The target is an acetyltransferase from Idiomarinaceae.

Target sequence: MNIRFAKAADMPALTALEYQHYEAEGYPSAFLFQAYRQWPRMFWVAQTNREICGYVLAAPGEAKNEAWIMSALIGADYRGQGVGSILLQHALEELVSQGFKSIQLSVAPENTNALKLYEKLGFVIAERKDNYLGIGEHRVIMCFNASFSTCSNNA

Starting minibinder sequence: SLLDFLARLLPEEARDNLEYLAKAFVRMGLIPAGATDEEAAKSVSSKGRDAMAQNAGYFLRKKKQ

The predicted pose of the binder on its target:
């Protein structure tokens, strides 16, 4: 498995992956293309041979040293194999190396597998927001603080 | 309407800039270009709403540039 920056040629495969997983509730292809153009160094894919296994997209936040993980999606055939952890770890290391100090994401509170994964990667719950995306669509905001991760070379 | 939809979705800080943000979201491909207000509000997916909430602060910072 190889982790690399997304390319324009990946966008059709990523659109198909979004549709396969989310159907109408996923990102439209226009957004994936524009995010790629806007933030090309914040968009990673995991690939094996000729197949995209998953992707992570990040974007800058309100403050210059802030970023959001906009999406972390693993193809169905690659779930439960640690691909999500490896890809997210790579993205976090890249974002920290680019100078981001705070990296945030939103996750449905019912998505216990994602919550456990993010906690293992060093995210902590920052806020719980009821009806964040509409009535009944609750989110937990989690934050990864790069300052803590840079202090622990030795114990 | 689209602006009412955005006012409910976005944080209070964004509410003085809803027309600007709507244009930014059209440019980002989160709202279809040329859609009516009703079509636009219906077309915004769950992930699209999440992206709007997350990106609003970025676009507000850029406006102040």
């Amino acid at each position: 498995m190889n982790i690399r920056f997304a390319k324009a040629a990946d966008m059709p495969a990523l659109t198909a992956l979004e549709y396969q997983h989310y159907e109408a509730e996923g990102y439209p292809s226009a957004f994936l293309f524009q995010a790629y153009r806007q933030w090309p160094r914040m968009f990673w894919v995991a690939q094996t041979n000729r197949e995209i296994c998953g992707y992570v997209l990040a974007a800058p936040g309100e403050a210059k040293n802030e970023a959001w993980i906009m999406s972390a999606l693993i193809g169905a055939d690659y779930r439960g194999q640690g691909v999500g952890s490896i890809l997210l770890q790579h993205a976090l290391e890249e974002l920290v190396s680019q100078g981001f100090k705070s990296i945030q994401l939103s996750v449905a509170p019912e998505n216990t597998n994602a919550l456990k994964l993010y906690e293992k990667l060093g995210f902590v719950i920052a806020e719980r927001k009821d009806n964040y995306l509409g009535i009944g669509e609750h989110r937990v905001i989690m934050c990864f603080n790069a300052s803590f991760s840079t202090c622990s070379n030795n114990a | 309407s689209l602006l009412d939809f955005l006012a409910r979705l976005l944080p209070e800080e964004a509410r003085d800039n809803l027309e600007y943000l709507a244009k930014a979201f059209v440019r980002m491909g989160l709202i279809p270009a040329g859609a009516t207000d009703e079509e636009a509000a219906k077309s915004v997916s769950s992930k699209g709403r999440d992206a709007m909430a997350q990106n609003a602060g970025y676009f507000l910072r850029k406006k102040k540039q």

All structures and effects on binding described here are computed predictions, not laboratory measurements.

Ala51Trp, in the binder's fourth helix, is predicted to bind far worse than the starting design. The alanine rests against target Tyr27, whereas the tryptophan variant cannot be placed reliably on the target. The site probably lacks room for an indole ring. The starting design remains the template.

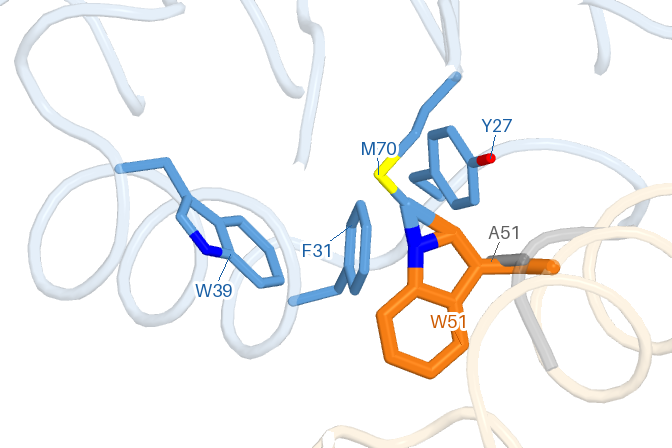
Ala51Trp with target Tyr27, Phe31, Trp39 and Met70, showing the old side chain in gray, the new one in orange and target residues in blue. These views use one predicted model apiece and draw its polar contacts as dashes; only those that persist from model to model count as bonds in the text.

Ala53Lys, in the same helix, improves predicted binding and becomes the template. Both residues lie against target Tyr132, and the longer lysine may cover that ring better. The gain comes despite lost contacts between binder Leu9 and target Leu133, binder Asp50 and target Arg139, and binder Gln54 and target Ser106.

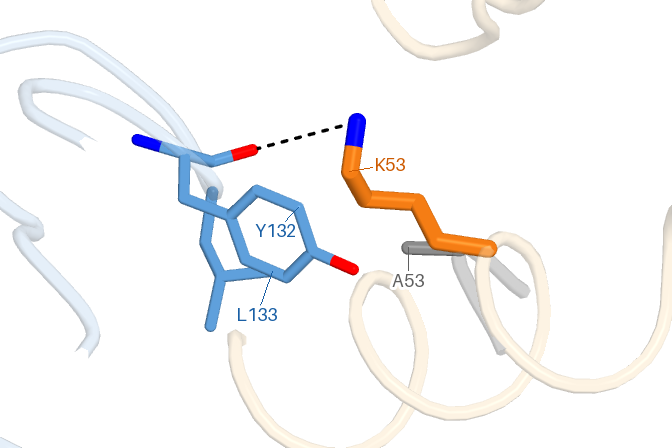
Ala53Lys with target Tyr132 and Leu133.

With Asn55Leu, also in helix 4, the modelled interface improves, and the mutation is carried forward. Asparagine only grazes the hydrophobic patch of target Phe31, Trp39 and Met70, while leucine settles against it. A nonpolar side chain likely suits these neighbours better than an amide. Binder Gln54 also gains a backbone hydrogen bond with target Trp68, although binder Tyr58 loses its hydrogen bond to target Gln38.

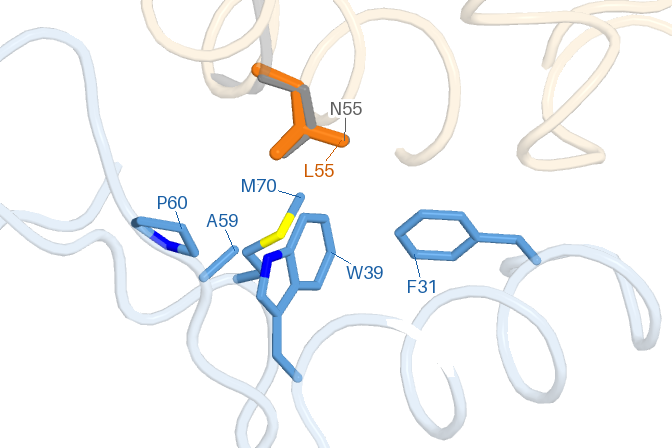
Asn55Leu with target Phe31, Trp39, Ala59, Pro60 and Met70.

Leu55Tyr underperforms the template by a wide margin in silico, so leucine stays. Tyrosine keeps the contact with target Trp39 but loses Phe31 and Met70, and binder Met28 comes away from target Gln38 and Trp39. The larger, polar-tipped ring seems to fit the patch poorly and disturb the packing nearby.

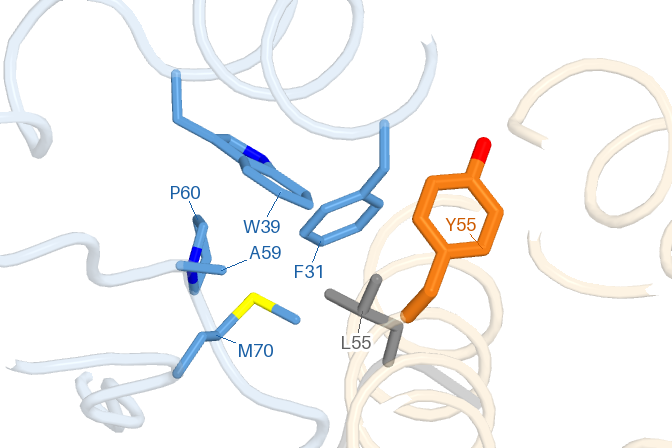
Leu55Tyr with target Phe31, Trp39, Ala59, Pro60 and Met70.

Arg61Lys, near the end of helix 4, leaves predicted binding essentially unchanged and is not adopted. Arginine hydrogen-bonds to the backbone of target Gly61 and Glu62 and lies against Glu62 and Lys64, whereas lysine only brushes this loop. The contacts do not explain why that loss costs so little.

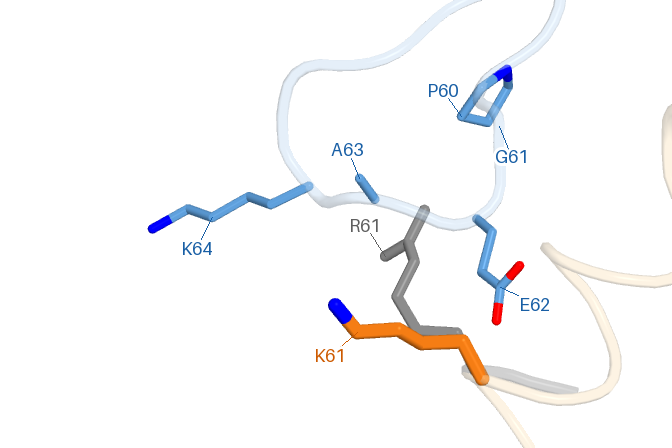
Arg61Lys with target Pro60, Gly61, Glu62, Ala63 and Lys64.

Asp50Ala, in helix 4, is predicted to bind about as well as the template, which keeps its aspartate. Alanine still touches target Leu133 but cannot hydrogen-bond to Ser106. Binder Gln54 picks up a bond to that serine, which may compensate.

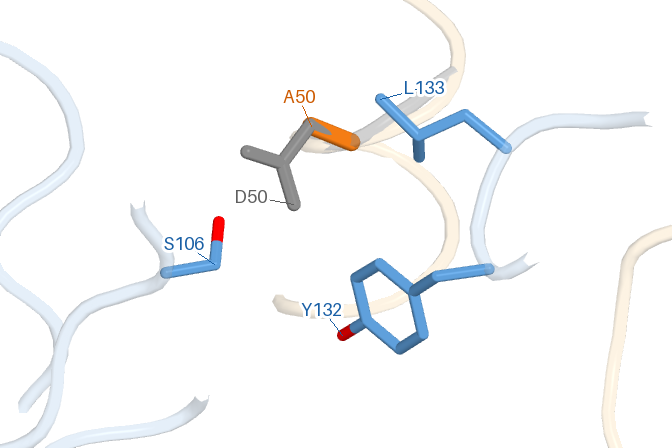
Asp50Ala with target Ser106, Tyr132 and Leu133.

Leu55Ile performs on a par with the template in silico, and leucine is retained. Isoleucine holds on to target Trp39 and Met70 while giving up Phe31. Taken with the asparagine and tyrosine results, this suggests that a medium-sized aliphatic side chain reaching Trp39 and Met70 matters more than the Phe31 contact itself.

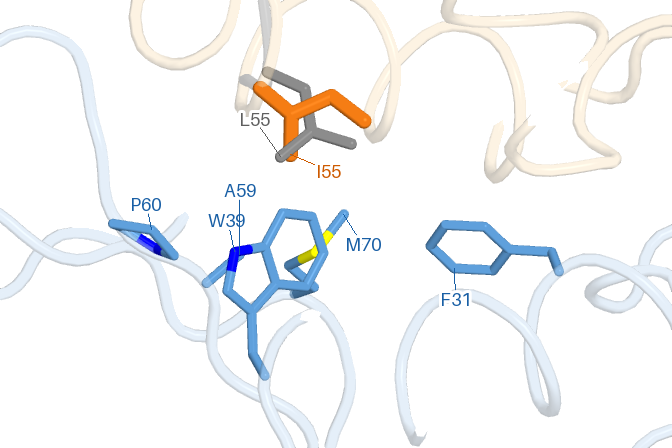
Leu55Ile with target Phe31, Trp39, Ala59, Pro60 and Met70.

With Lys47Arg, near the start of helix 4, predicted binding holds level and the template stands. Both residues form a salt bridge with target Glu18, hydrogen-bond to Ser71 and lie against Tyr22 and Tyr27. Arginine adds a hydrogen bond to target Tyr22 but loses Gly26, and binder Leu55 parts from target Phe31. The preserved charge pairing may be why the exchange is tolerated.

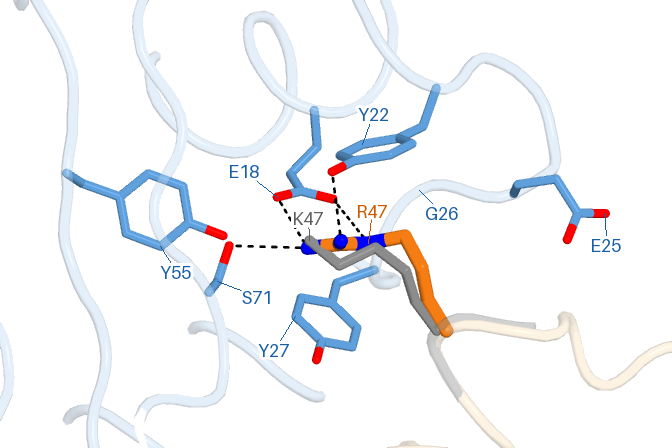
Lys47Arg with target Glu18, Tyr22, Gly26, Tyr27 and Ser71.

Leu3Glu/Asp37Ala/Gly48Gln is predicted to bind better and becomes the template. Binder positions 3 and 37, in helices 1 and 3, have no persistent target contact before or after. In helix 4, Gln48 reaches target Pro28, where glycine made no lasting contact, while binder residues 45 to 47 lose some contacts with target Glu25 and Gly26. The new packing and glutamine's greater helix propensity are plausible causes, but no single mutation can be credited.

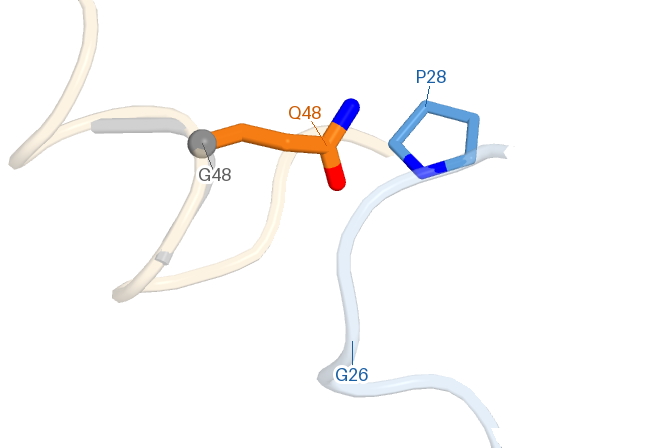
Gly48Gln with target Gly26 and Pro28.

Lys47Arg, repeated on this template, again makes no appreciable difference to predicted binding and is left out. Arginine preserves the links to target Glu18 and Ser71 and adds the hydrogen bond to Tyr22. Losses elsewhere may offset this, including binder Arg49's bond to the backbone of target Leu133 and binder Leu55's contact with target Phe31.

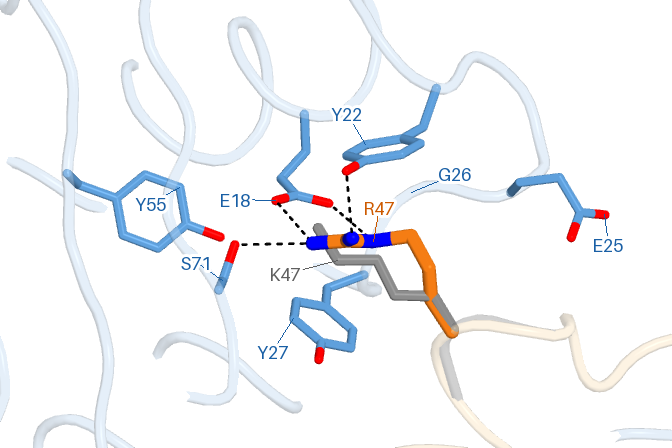
Lys47Arg with target Glu18, Tyr22, Glu25, Tyr27 and Ser71.

Arg27Gln, in helix 2, roughly matches the template in silico and is not kept. Either side chain only skims target Gln34, so the positive charge at this peripheral position appears to contribute little.

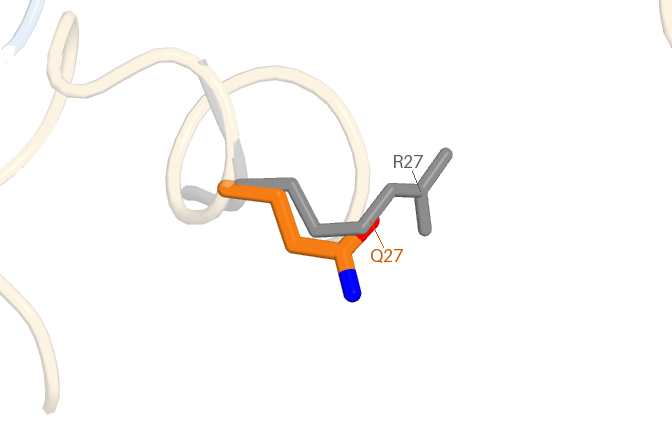
Arg27Gln, with no target residue near enough to be drawn.

For Arg49Lys, in helix 4, predicted binding is about the same, and arginine stays. Arginine forms a salt bridge with target Glu137 and a hydrogen bond to the backbone of Leu133, while lysine simply rests against Leu133. Either these polar links add little or the new packing makes up for them.

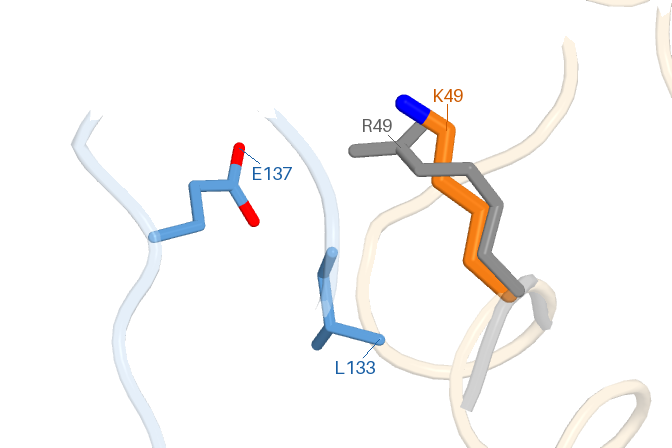
Arg49Lys with target Leu133 and Glu137.

Lys64Arg, at the binder's C-terminal end, is neutral for predicted binding and does not replace the template. Neither residue engages the target consistently, and the charge is conserved. Binder Arg61 stops packing against target Glu62, at no evident cost.

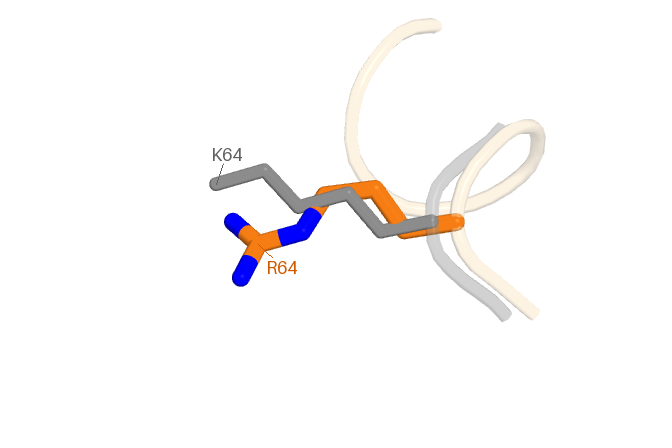
Binder Lys64Arg, with no target residue near enough to be drawn.

With Arg27His/Lys47Tyr/Lys53Ile, the modelled interface deteriorates sharply, and none of the mutations is kept. Binder His27 stays at the fringe, near target Gln34 and Gln38, and binder Ile53 still meets target Tyr132. Binder Tyr47 keeps the contacts with target Tyr22, Tyr27 and Ser71 but cannot form the salt bridge to Glu18. Losing that charge pair is a likely cause, consistent with arginine being tolerated there, although the other mutations may share the responsibility.

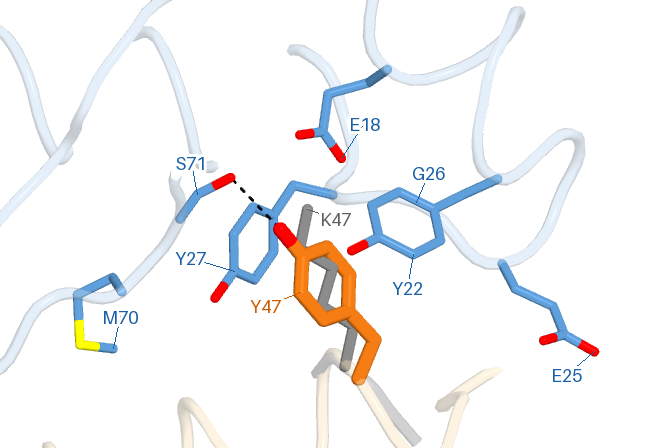
Lys47Tyr with target Glu18, Tyr22, Gly26, Tyr27 and Ser71.

Gln54Phe, midway along helix 4, reduces predicted binding, so glutamine is retained. Phenylalanine maintains the packing against target Trp68 and adds Met70, but the backbone hydrogen bond with Trp68 disappears. The extra hydrophobic contact apparently does not repay the loss of that bond or the cost of fitting a bulky ring.

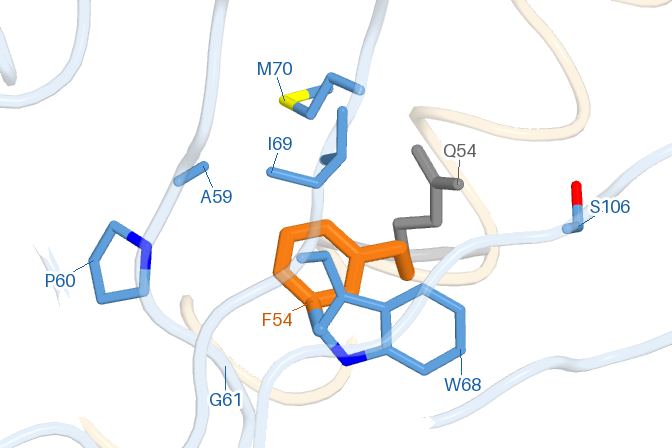
Gln54Phe with target Pro60, Trp68, Ile69, Met70 and Ser106.

Gln54Asn is predicted to bind much like the template, which stays as it is. The shorter amide keeps both the packing and the backbone hydrogen bond with target Trp68, and it also reaches Met70. Since asparagine and phenylalanine both gain Met70, their different outcomes point to the hydrogen bond or to side-chain size.

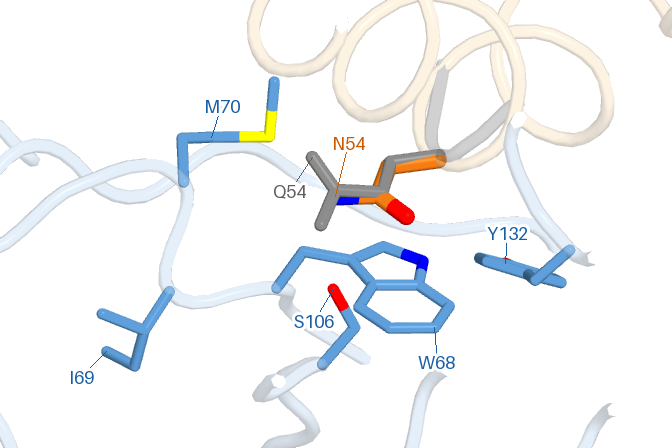
Gln54Asn with target Trp68, Ile69, Met70, Ser106 and Tyr132.

The best design overall carries Leu3Glu/Asp37Ala/Gly48Gln/Ala53Lys/Asn55Leu. It is predicted to bind far better than the starting design, and its interface is modelled with confidence.

Final sequence: SLEDFLARLLPEEARDNLEYLAKAFVRMGLIPAGATAEEAAKSVSSKQRDAMKQLAGYFLRKKKQ

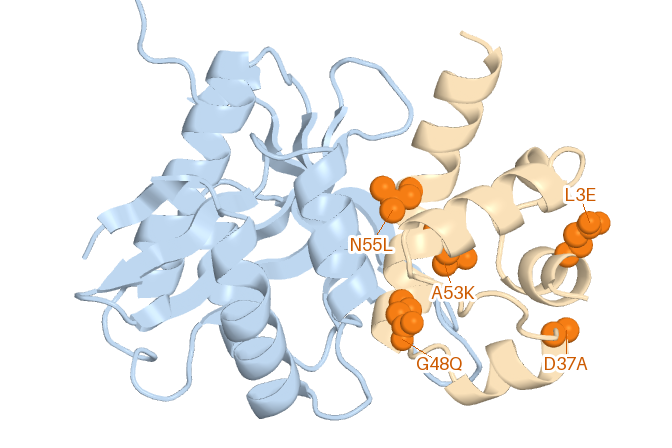
The whole final complex, with the target in pale blue, the binder in pale orange and the side chains that differ from the start as orange spheres.

The predictions favor a binder that engages this target mainly through helix 4. Binder position 55 does best with a medium-sized aliphatic residue, leucine or isoleucine, against target Trp39 and Met70. Position 47 suits a long, positively charged side chain, lysine or arginine, that lies along target Tyr22 and Tyr27 and pairs with Glu18. Position 53 favors lysine over alanine against target Tyr132, and position 54 favors an amide, glutamine or asparagine, that preserves the backbone hydrogen bond with target Trp68. Binder Gln48, against target Pro28, is worth keeping, though it is supported only together with Glu3 and Ala37.

Binder Met28 and Leu30 cover target Phe31, Ser45 and Ser46 hydrogen-bond to target Glu25 and Glu137 respectively, and binder Tyr58 lies against target Trp39 and Pro60, but the preferences of these positions are untested. Binder positions 27, 49, 50, 61 and 64 tolerate the single substitutions tried, even where modelled polar contacts are lost. The predictions argue against bulky aromatics at the centre of the interface, namely tryptophan in place of the small Ala51, phenylalanine at 54 and tyrosine at 55, and, less certainly, against removing the positive charge at 47.